# Nanobody substitutions against a Polaribacter HPt domain-containing protein

Target, an HPt domain-containing protein from Polaribacter: MQIENILTSEVVDLTSLKSFFSSDKDSLIQLVTVYLSDTKPRLALLKKSMDNVNYEEVRSICHFLKSSLGLMGVSCLEEITSLEKRAQNLDPEPIINERLQPITKVLDESIVEYQRILDQLQAL

Starting nanobody (VHH), numbered sequentially along the chain: QVQLQESGGGLVQAGGSLRLSCAASGNVSGILVIGWYRQAPGKEREFVAGIHETLEFYADSVKGRFTISRDNAKNTVYLQMNSLKPEDTAVYYCAALVGPRKIIYWGQGTQVTVSS

Predicted starting complex, target first:
Amino acid sequence: MQIENILTSEVVDLTSLKSFFSSDKDSLIQLVTVYLSDTKPRLALLKKSMDNVNYEEVRSICHFLKSSLGLMGVSCLEEITSLEKRAQNLDPEPIINERLQPITKVLDESIVEYQRILDQLQAL
Amino acid sequence: QVQLQESGGGLVQAGGSLRLSCAASGNVSGILVIGWYRQAPGKEREFVAGIHETLEFYADSVKGRFTISRDNAKNTVYLQMNSLKPEDTAVYYCAALVGPRKIIYWGQGTQVTVSS
């Protein structure tokens, strides 16, 4: 299976990875591995915040994820950017929770998809 | 719009070193990845090295010999090329992937020639 076939998804937009990293398998593996290792624990913290909002933690996680979500083509970059501002402004908890729900779902889906991609890249 | 200007290319003997620079200007805050490609005569352009945030990426052919670094105050990326081989002879292009439209901007290239 060639890298071009592995870099196919209806869940994440792989345009950046395909265009900038070409077929450099090791760089792709490194990038996906770091995305998963950075995102999994932060997603867990975002889910915990849905029970009792930690405003600074939500803001900080949103700030951290913006660059990687853009590069990795995860379809919640605008929502993450908006949520960062809302957390900074101390918007009411119901508003923060409402915004967290779709974001955590998209992040979960991206983790599953990138794990599949990583497994396929590593099998080459 | 991002503008990239390379410098530091030249002629060097095998085993020697060169340092390439890429100065970025324009909308530099939108840069997601910046780094280097190279194109040898008759070959396709290939990835050499890149940097995203604090992550450094290297093609297998240059690992251990090339080092990418960034000076954010100067919006400049460097490629330190050590232990150069004739196979490294190419035009080296700076490249920046800029979001959110994910457009790659290219420099005009700088020639690196490694004599045996």
């Amino acid at each position: 299976m060639q890298i071009e076939n592995i870099l196919t998804s209806e869940v994440v937009d792989l345009t950046s990875l395909k265009s900038f990293f070409s077929s450099d398998k090791d760089s792709l593996i490194q990038l996906v591995t770091v995305y998963l290792s950075d995102t999994k624990p932060r997603l867990a913290l975002l889910k915990k915040s849905m029970d009792n909002v930690n405003y600074e933690e939500v803001r900080s996680i949103c700030h951290f994820l913006k660059s990687s979500l853009g590069l990795m083509g995860v379809s919640c970059l605008e929502e993450i950017t908006s949520l960062e501002k809302r957390a900074q402004n101390l918007d009411p908890e119901p508003i923060i929770n409402e915004r967290l729900q779709p974001i955590t779902k998209v992040l979960d889906e991206s983790i599953v998809e990138y794990q599949r991609i990583l497994d396929q890249l590593q099998a080459l | 719009q991002v503008q990239l200007q390379e410098s530091g290319g030249g002629l060097v003997q095998a085993g020697g070193s060169l340092r390439l620079s890429c100065a970025a200007s324009g909308n530099v805050s939108g840069i997601l990845v910046i780094g280097w490609y190279r194109q040898a005569p008759g070959k396709e352009r290939e990835f050499v090295a890149g940097i995203h945030e604090t992550l450094e990426f290297y093609a297998d052919s240059v690992k251990g010999r090339f080092t990418i670094s960034r000076d954010n105050a100067k919006n400049t990326v460097y490629l330190q090329m050590n232990s150069l081989k004739p196979e490294d002879t190419a035009v080296y292009y700076c490249a920046a992937l800029v979001g959110p439209r994910k457009i790659i901007y290219w420099g005009q290239g700088t020639q690196v020639t490694v004599s045996s």

All structures and binding effects described here were computed, and none were measured.

## CDR2 and its neighbouring loops

The first mutant combined Phe57Trp and Tyr58Asp in CDR2. Phe57 had rested against target Phe21, Ser27, Gln30 and Leu31, while Tyr58 only grazed target Asp24 and Ser27. With these substitutions, predicted affinity fell steeply. No binding mode could be modelled reliably. Tryptophan may have been too bulky, or the aspartate repelled by target Asp24.

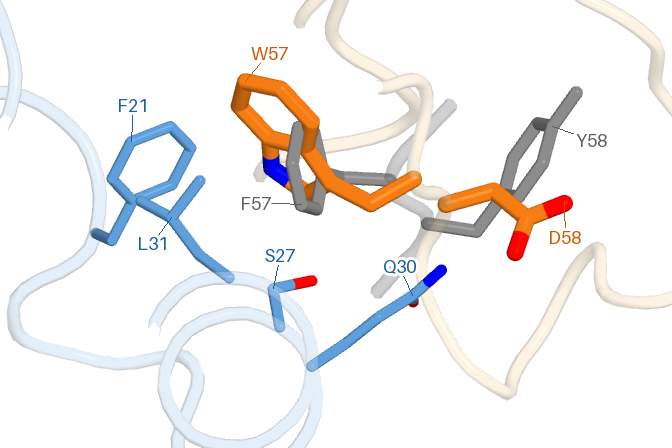
Phe57Trp and Tyr58Asp near target Phe21, Ser27, Gln30 and Leu31, with old side chains gray, new ones orange and target residues blue. In every panel, a dashed line is a polar contact in that particular model; the text follows the consensus of the predictions, so the two can differ.

Ile34Val and Leu97Ala shortened two side chains. CDR1 Ile34 had brushed target Phe20, and CDR3 Leu97 lay against target Ser16 and Phe20. As a variant of the working design, still the starting sequence, this was a much weaker predicted binder. Ala97 no longer reached Ser16, and binder Val33 and Ala95 lost hold of target Leu71 and Phe20 respectively, suggesting a loosened hydrophobic patch.

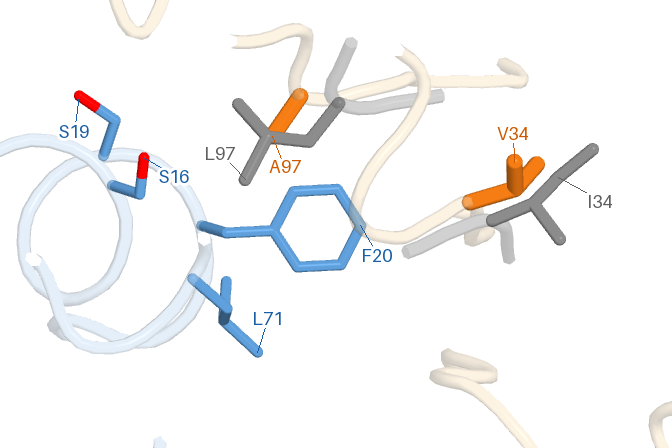
Leu97Ala and Ile34Val with target Ser16, Ser19, Phe20 and Leu71.

His52Asn and Leu55Tyr replaced the CDR2 residues touching target Ser67 and Leu71 (His52) and target Val34 (Leu55). Engagement with the target was expected to be severely impaired. The complex was too uncertain to interpret, though both substitutions brought polar groups to partly hydrophobic surfaces.

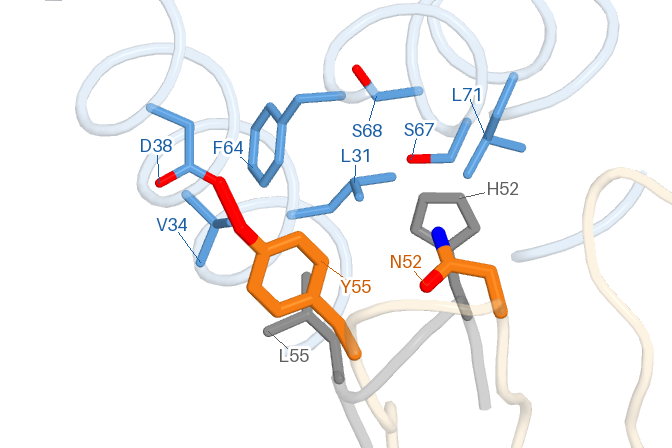
Leu55Tyr and His52Asn with target Val34, Ser67 and Leu71.

Gly35Ser came with Lys102Gly. Gly35 had skimmed target Phe20, while Lys102 formed a salt bridge with target Asp13 and a hydrogen bond to the target's Gly70 backbone. Predicted affinity afterwards stood far below that of the working design. No dependable pose emerged. Glycine could not supply lysine's bonds, but crowding at binder position 35 was also possible.

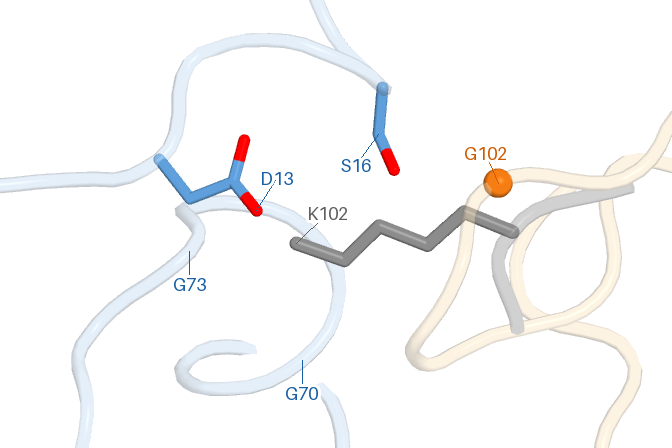
Lys102Gly with target Asp13, Ser16 and Gly70.

Gly35Asn and Phe57Tyr enlarged the glycine beside target Phe20 and added a hydroxyl to the ring lying on target Phe21 and Leu31. With this pair, modelled affinity dropped sharply. The binder's placement was again unresolved, and either polar group might have been costly to bury.

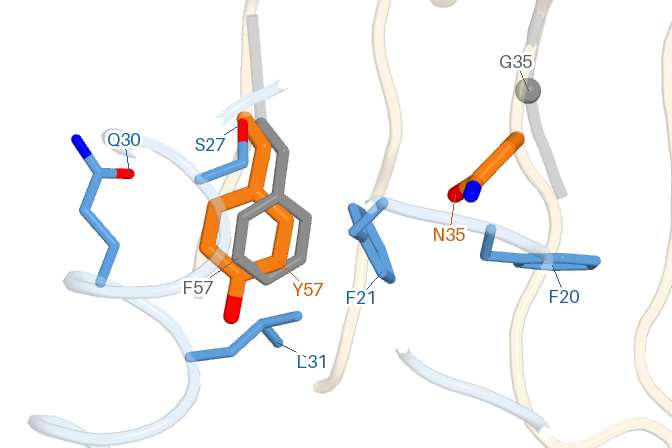
Phe57Tyr and Gly35Asn with target Phe20, Phe21 and Leu31.

Val33Leu, Glu56Ser and Tyr58Lys were tested together. Val33 had contacted target Phe20, Phe21 and Leu71, the Glu56 backbone hydrogen-bonded to target Gln30, and Tyr58 was peripheral. This mutant was a weaker predicted binder than the working design. Leu33 kept valine's partners, but the Gln30 bond disappeared, as did binder Ala95's contact with Phe20, perhaps reflecting a small shift in seating.

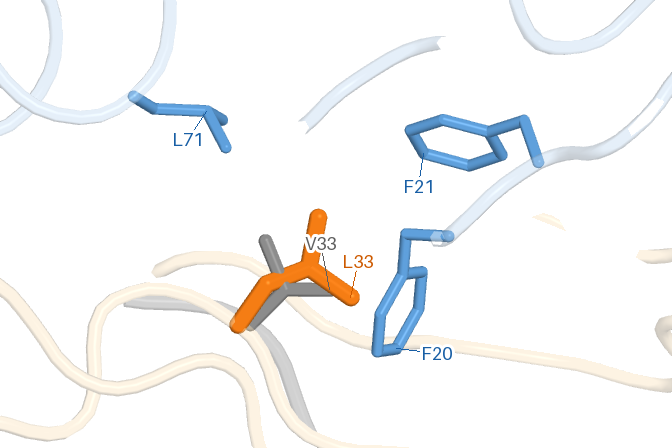
Val33Leu with target Phe20, Phe21 and Leu71.

His52Thr, Ala59Ile and Ala96Leu altered the histidine on target Ser67 and Leu71 and two alanines just within reach of target Asp24 and Phe20, respectively. Engagement was predicted to suffer greatly. Thr52 hardly reached Leu71, and binder Glu53 and Glu56 lost their hydrogen bonds to target Ser67 and Gln30. The histidine ring may have helped seat CDR2.

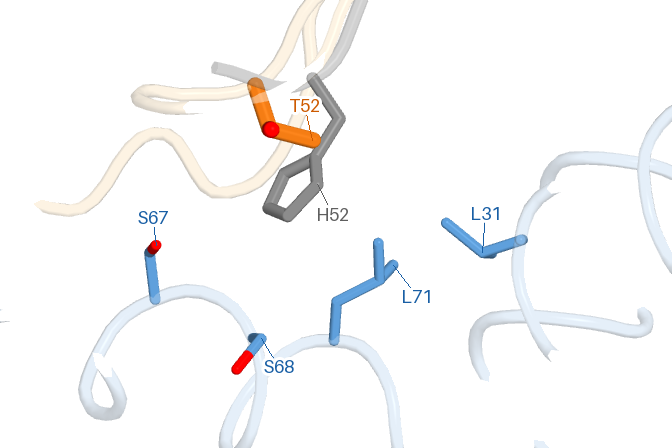
His52Thr with target Leu31, Ser67 and Leu71.

Leu55Phe, Phe57Met and Ile104Tyr changed the residues covering target Val34, the target's Phe21–Leu31 patch, and target Ser19 and Phe20, respectively. Computed affinity lay far below that of the working design. Without a trustworthy pose, the effects of the two new rings and the flexible methionine could not be separated.

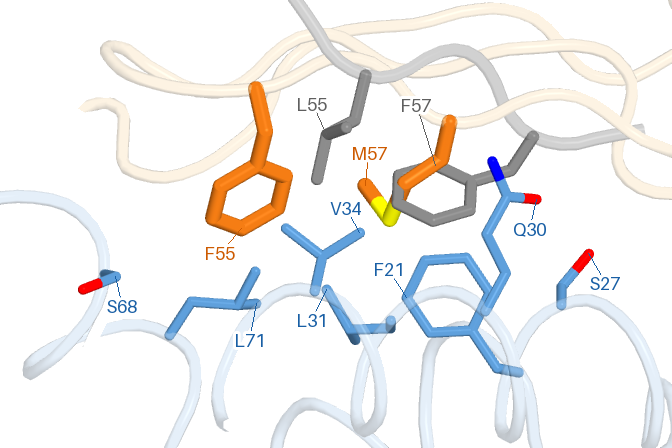
Phe57Met and Leu55Phe with target Phe21, Leu31 and Val34.

## Around target Phe20, Phe21 and Val34

Val33Asn, Leu55Trp and Ala96Trp replaced the valine against target Phe20, Phe21 and Leu71, the leucine on target Val34, and an alanine near Phe20. Where these were made, predicted affinity plunged. Modelling found no convincing complex. An amide among hydrophobic residues and two bulky indoles were all plausible liabilities.

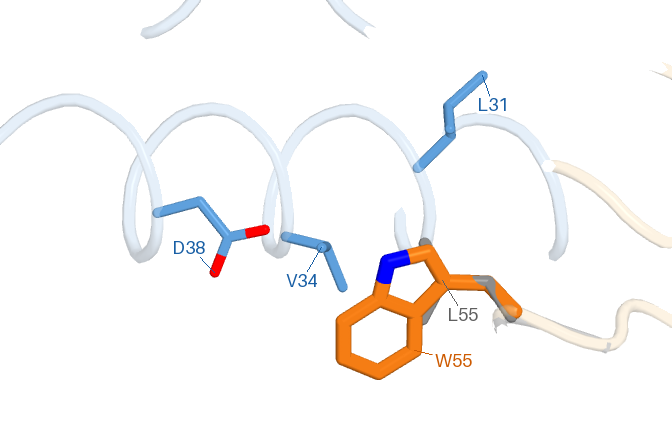
Leu55Trp, overlaid on the earlier design's pose, with target Leu31, Val34 and Asp38.

Ile34Pro and Ala95Val both lay by target Phe20, which Ile34 touched faintly and Ala95 more fully. The mutant was a poorer binder than the working design in the predictions. Val95 retained the contact, while Pro34 made no stable one. Proline may have strained the binder's strand, or valine may have fitted too tightly.

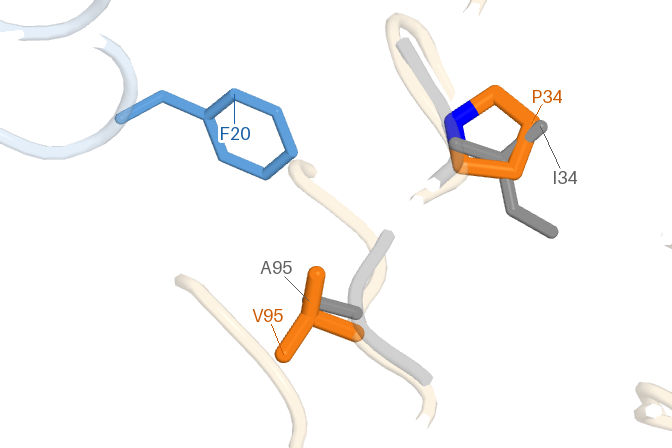
Ala95Val and Ile34Pro with target Phe20.

Phe57Leu was paired with Ile103Pro. Phe57 had occupied the patch formed by target Phe21, Ser27, Gln30 and Leu31, whereas Ile103 had no lasting contact. Engagement was predicted to be enhanced, and this became the working design. Leu57 kept the same partners, and binder Leu32, His52 and Leu55 gained contacts with target Leu71, Leu31 and Gln30 respectively, although binder Lys102 lost its salt bridge. Leucine possibly let CDR2 settle closer, while proline may have stiffened CDR3.

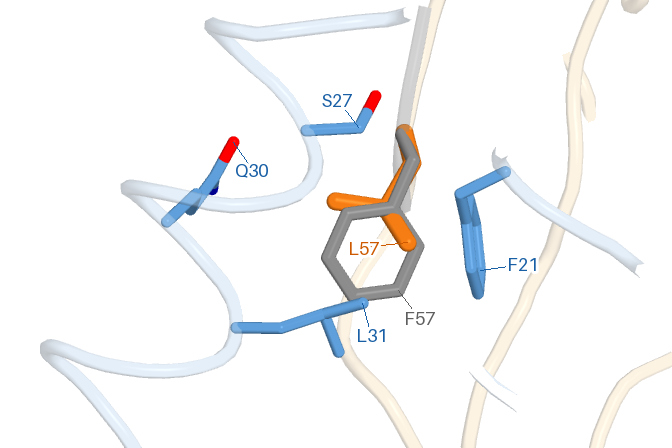
Phe57Leu with target Phe21, Ser27, Gln30 and Leu31.

Leu57Tyr and Ile104Phe put rings in place of the aliphatic side chains on that patch and on target Ser19 and Phe20. Predicted affinity stood well below that of the working design, by a large margin. Both rings kept their predecessors' partners, but binder His52 lost target Leu31 and Ser67, and binder Leu55 lost target Gln30. Tyrosine may have propped CDR2 away from the surface.

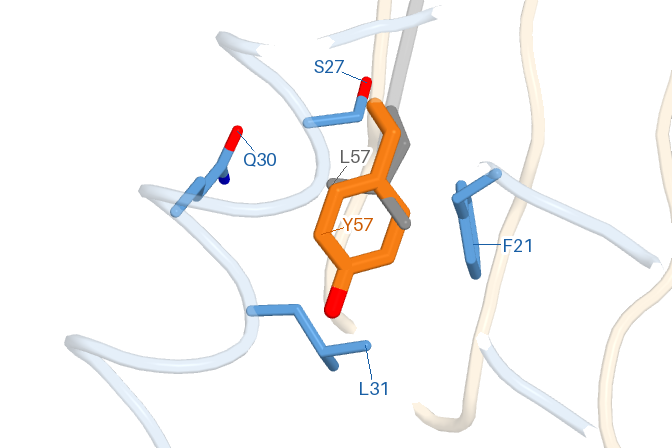
Leu57Tyr with target Phe21, Ser27, Gln30 and Leu31.

Leu55Phe and Leu97Ala replaced one leucine now spanning target Gln30, Leu31 and Val34 and another on target Ser16 and Phe20. With both made, computed affinity fell heavily. Phe55 lost Gln30, Ala97 lost Ser16, and binder His52 slid from target Leu31 and Leu71 towards Ser68. The leucines probably fitted their sites better, though neither was tested alone.

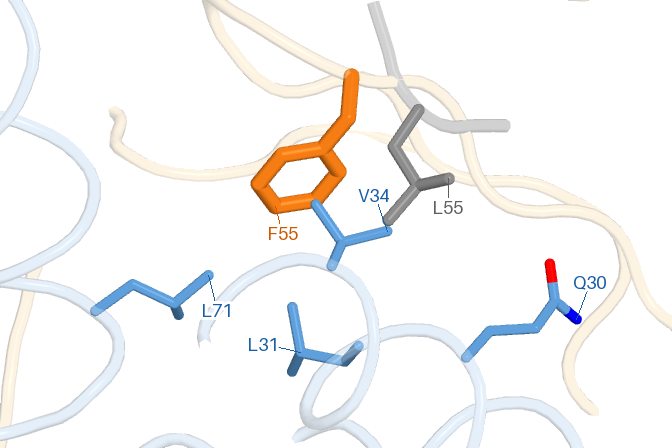
Leu55Phe with target Gln30, Leu31, Val34 and Leu71.

## The rim and the loop contacts

Ile34Thr and Glu56Thr changed an isoleucine by now out of steady contact and a glutamate that merely brushed target Gln30. The mutant was predicted to bind about as well as the working design and was not kept. Both threonines stayed marginal, which probably explained the tolerance, although binder His52 lost target Leu31.

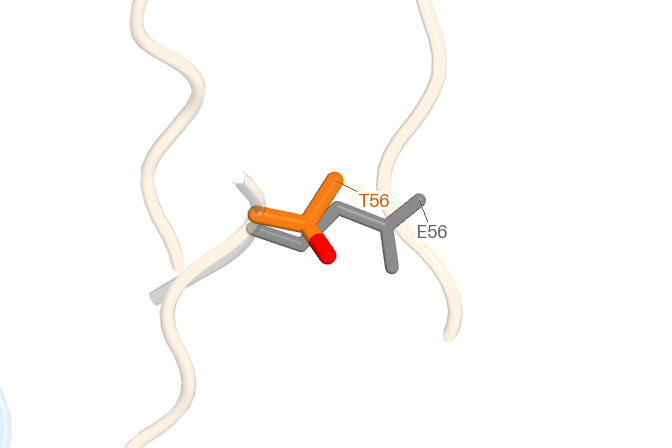
Glu56Thr, with no target residue near enough to draw.

Gly30Ser was combined with the reversions Leu57Phe and Pro103Ile. Of the old residues, only Leu57 had a steady hold, on the target's Phe21–Leu31 patch. Engagement was expected to be impaired. Phe57 kept that patch and binder Lys102 regained its salt bridge to target Asp13, but binder His52 lost Leu31. This suggested that close CDR2 packing, or the proline, mattered more than the bridge.

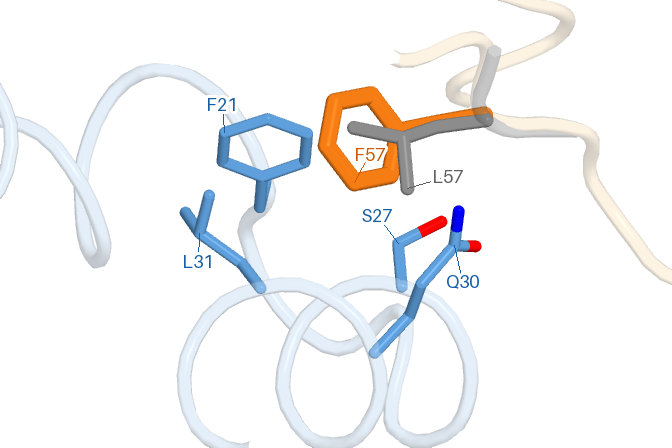
Leu57Phe with target Phe21, Ser27, Gln30 and Leu31.

Val28Thr and Tyr58Thr replaced a CDR1 valine without stable contacts and the tyrosine grazing target Asp24 and Ser27. Predicted affinity rose above that of the working design, and both were carried forward. The threonines made no new contacts, but binder Pro100 now met target Gly70 and the backbone of binder Arg101 bonded to target Ser16, while binder Ile104 left target Ser19. The contacts did not show how the substitutions caused this.

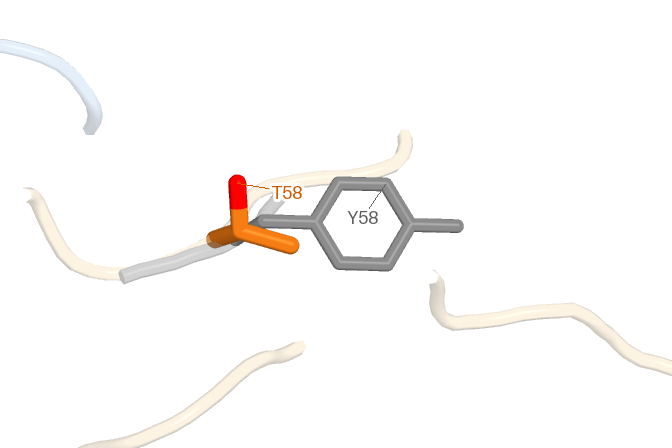
Tyr58Thr, with no target residue within drawing range.

Glu53Lys, Thr58Pro and Lys102Ser followed. Glu53 had hydrogen-bonded to target Ser67, Thr58 skimmed target Asp24 and Ser27, and Lys102 no longer had a steady partner. With these substitutions, modelled affinity climbed, making this the working design. Lys53 bonded to target Ser68 and the target's Phe64 backbone, and binder Pro100 reached target Leu77, though binder Val33 lost target Leu71. Unlike glutamate, lysine can donate a hydrogen bond to a backbone carbonyl, which may have helped. Pro58 stayed peripheral and Ser102 unengaged.

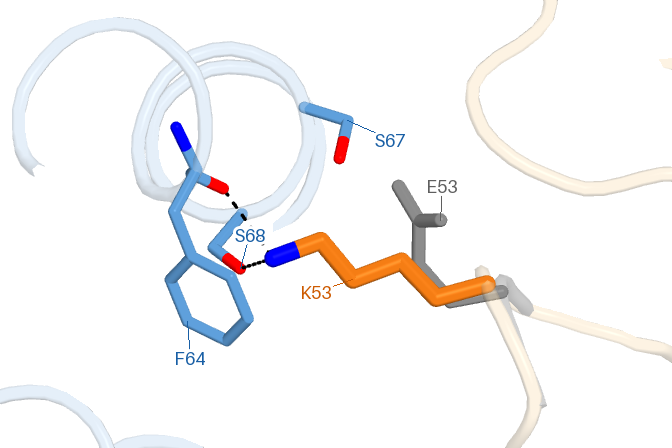
Glu53Lys with target Phe64, Ser67 and Ser68.

Leu55His, Ala95Val and Arg101Asn altered the leucine on target Gln30, Leu31 and Val34, the alanine on target Phe20, and an arginine that formed a salt bridge with target Asp13 and a backbone bond to target Ser16. This mutant was a far weaker predicted binder than the working design. His55 kept only Val34, Val95 stayed on Phe20, and Asn101 held nothing steadily. Losing hydrophobic coverage and a charge pair together probably contributed.

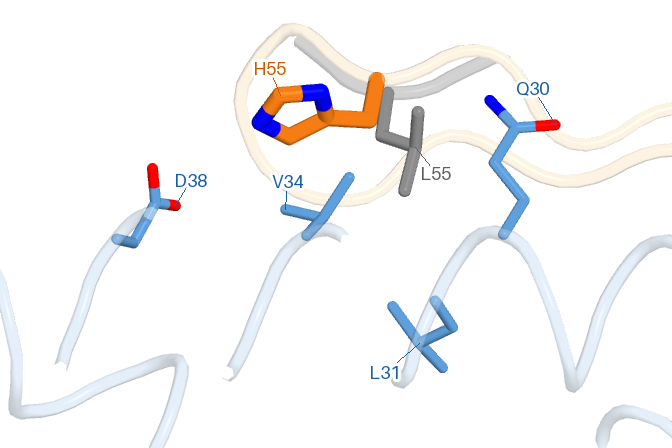
Leu55His with target Gln30, Leu31, Val34 and Asp38.

## What the predictions favored

The best design carried Val28Thr, Glu53Lys, Phe57Leu, Tyr58Pro, Lys102Ser and Ile103Pro. It had a confidently modelled interface and was predicted to bind far better than the start.

Final sequence: QVQLQESGGGLVQAGGSLRLSCAASGNTSGILVIGWYRQAPGKEREFVAGIHKTLELPADSVKGRFTISRDNAKNTVYLQMNSLKPEDTAVYYCAALVGPRSPIYWGQGTQVTVSS

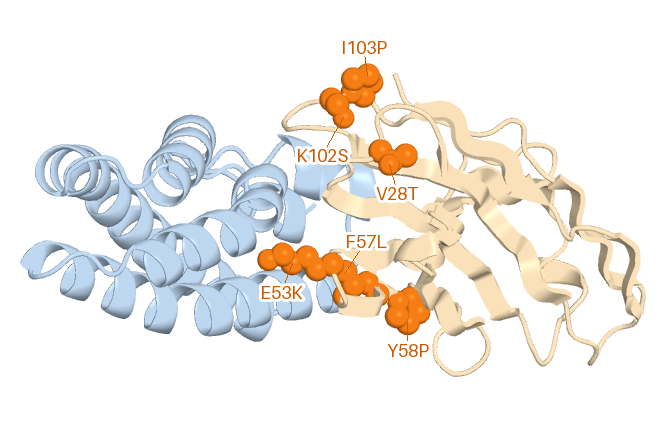
The final complex, with the target pale blue, the binder pale orange and side chains differing from the start as orange spheres.

The predictions favored close hydrophobic cover of target Phe20 by binder Val33, Phe47, Ala95, Leu97 and Ile104. They also favored leucines at binder positions 55 and 57, over the target's Phe21, Leu31 and Val34, with binder His52 and Leu32 against target Ser67 and Leu71.

Around this core, the favored design had polar anchors. Binder Tyr37 bonded to the backbone of target Ser19 and Phe20, binder Lys53 to target Phe64 and Ser68, and binder Lys63 and Arg101 paired with target Asp26 and Asp13 respectively. Binder position 58 accepted threonine or proline, and Lys102 appeared dispensable once disengaged.

The predictions argued against rings at binder position 55, tryptophan or tyrosine at 57, smaller replacements for His52 or Leu97, and enlargement of Gly35, Ala95 or Ala96. Every mutant combined substitutions, so these single-position preferences remained inferences.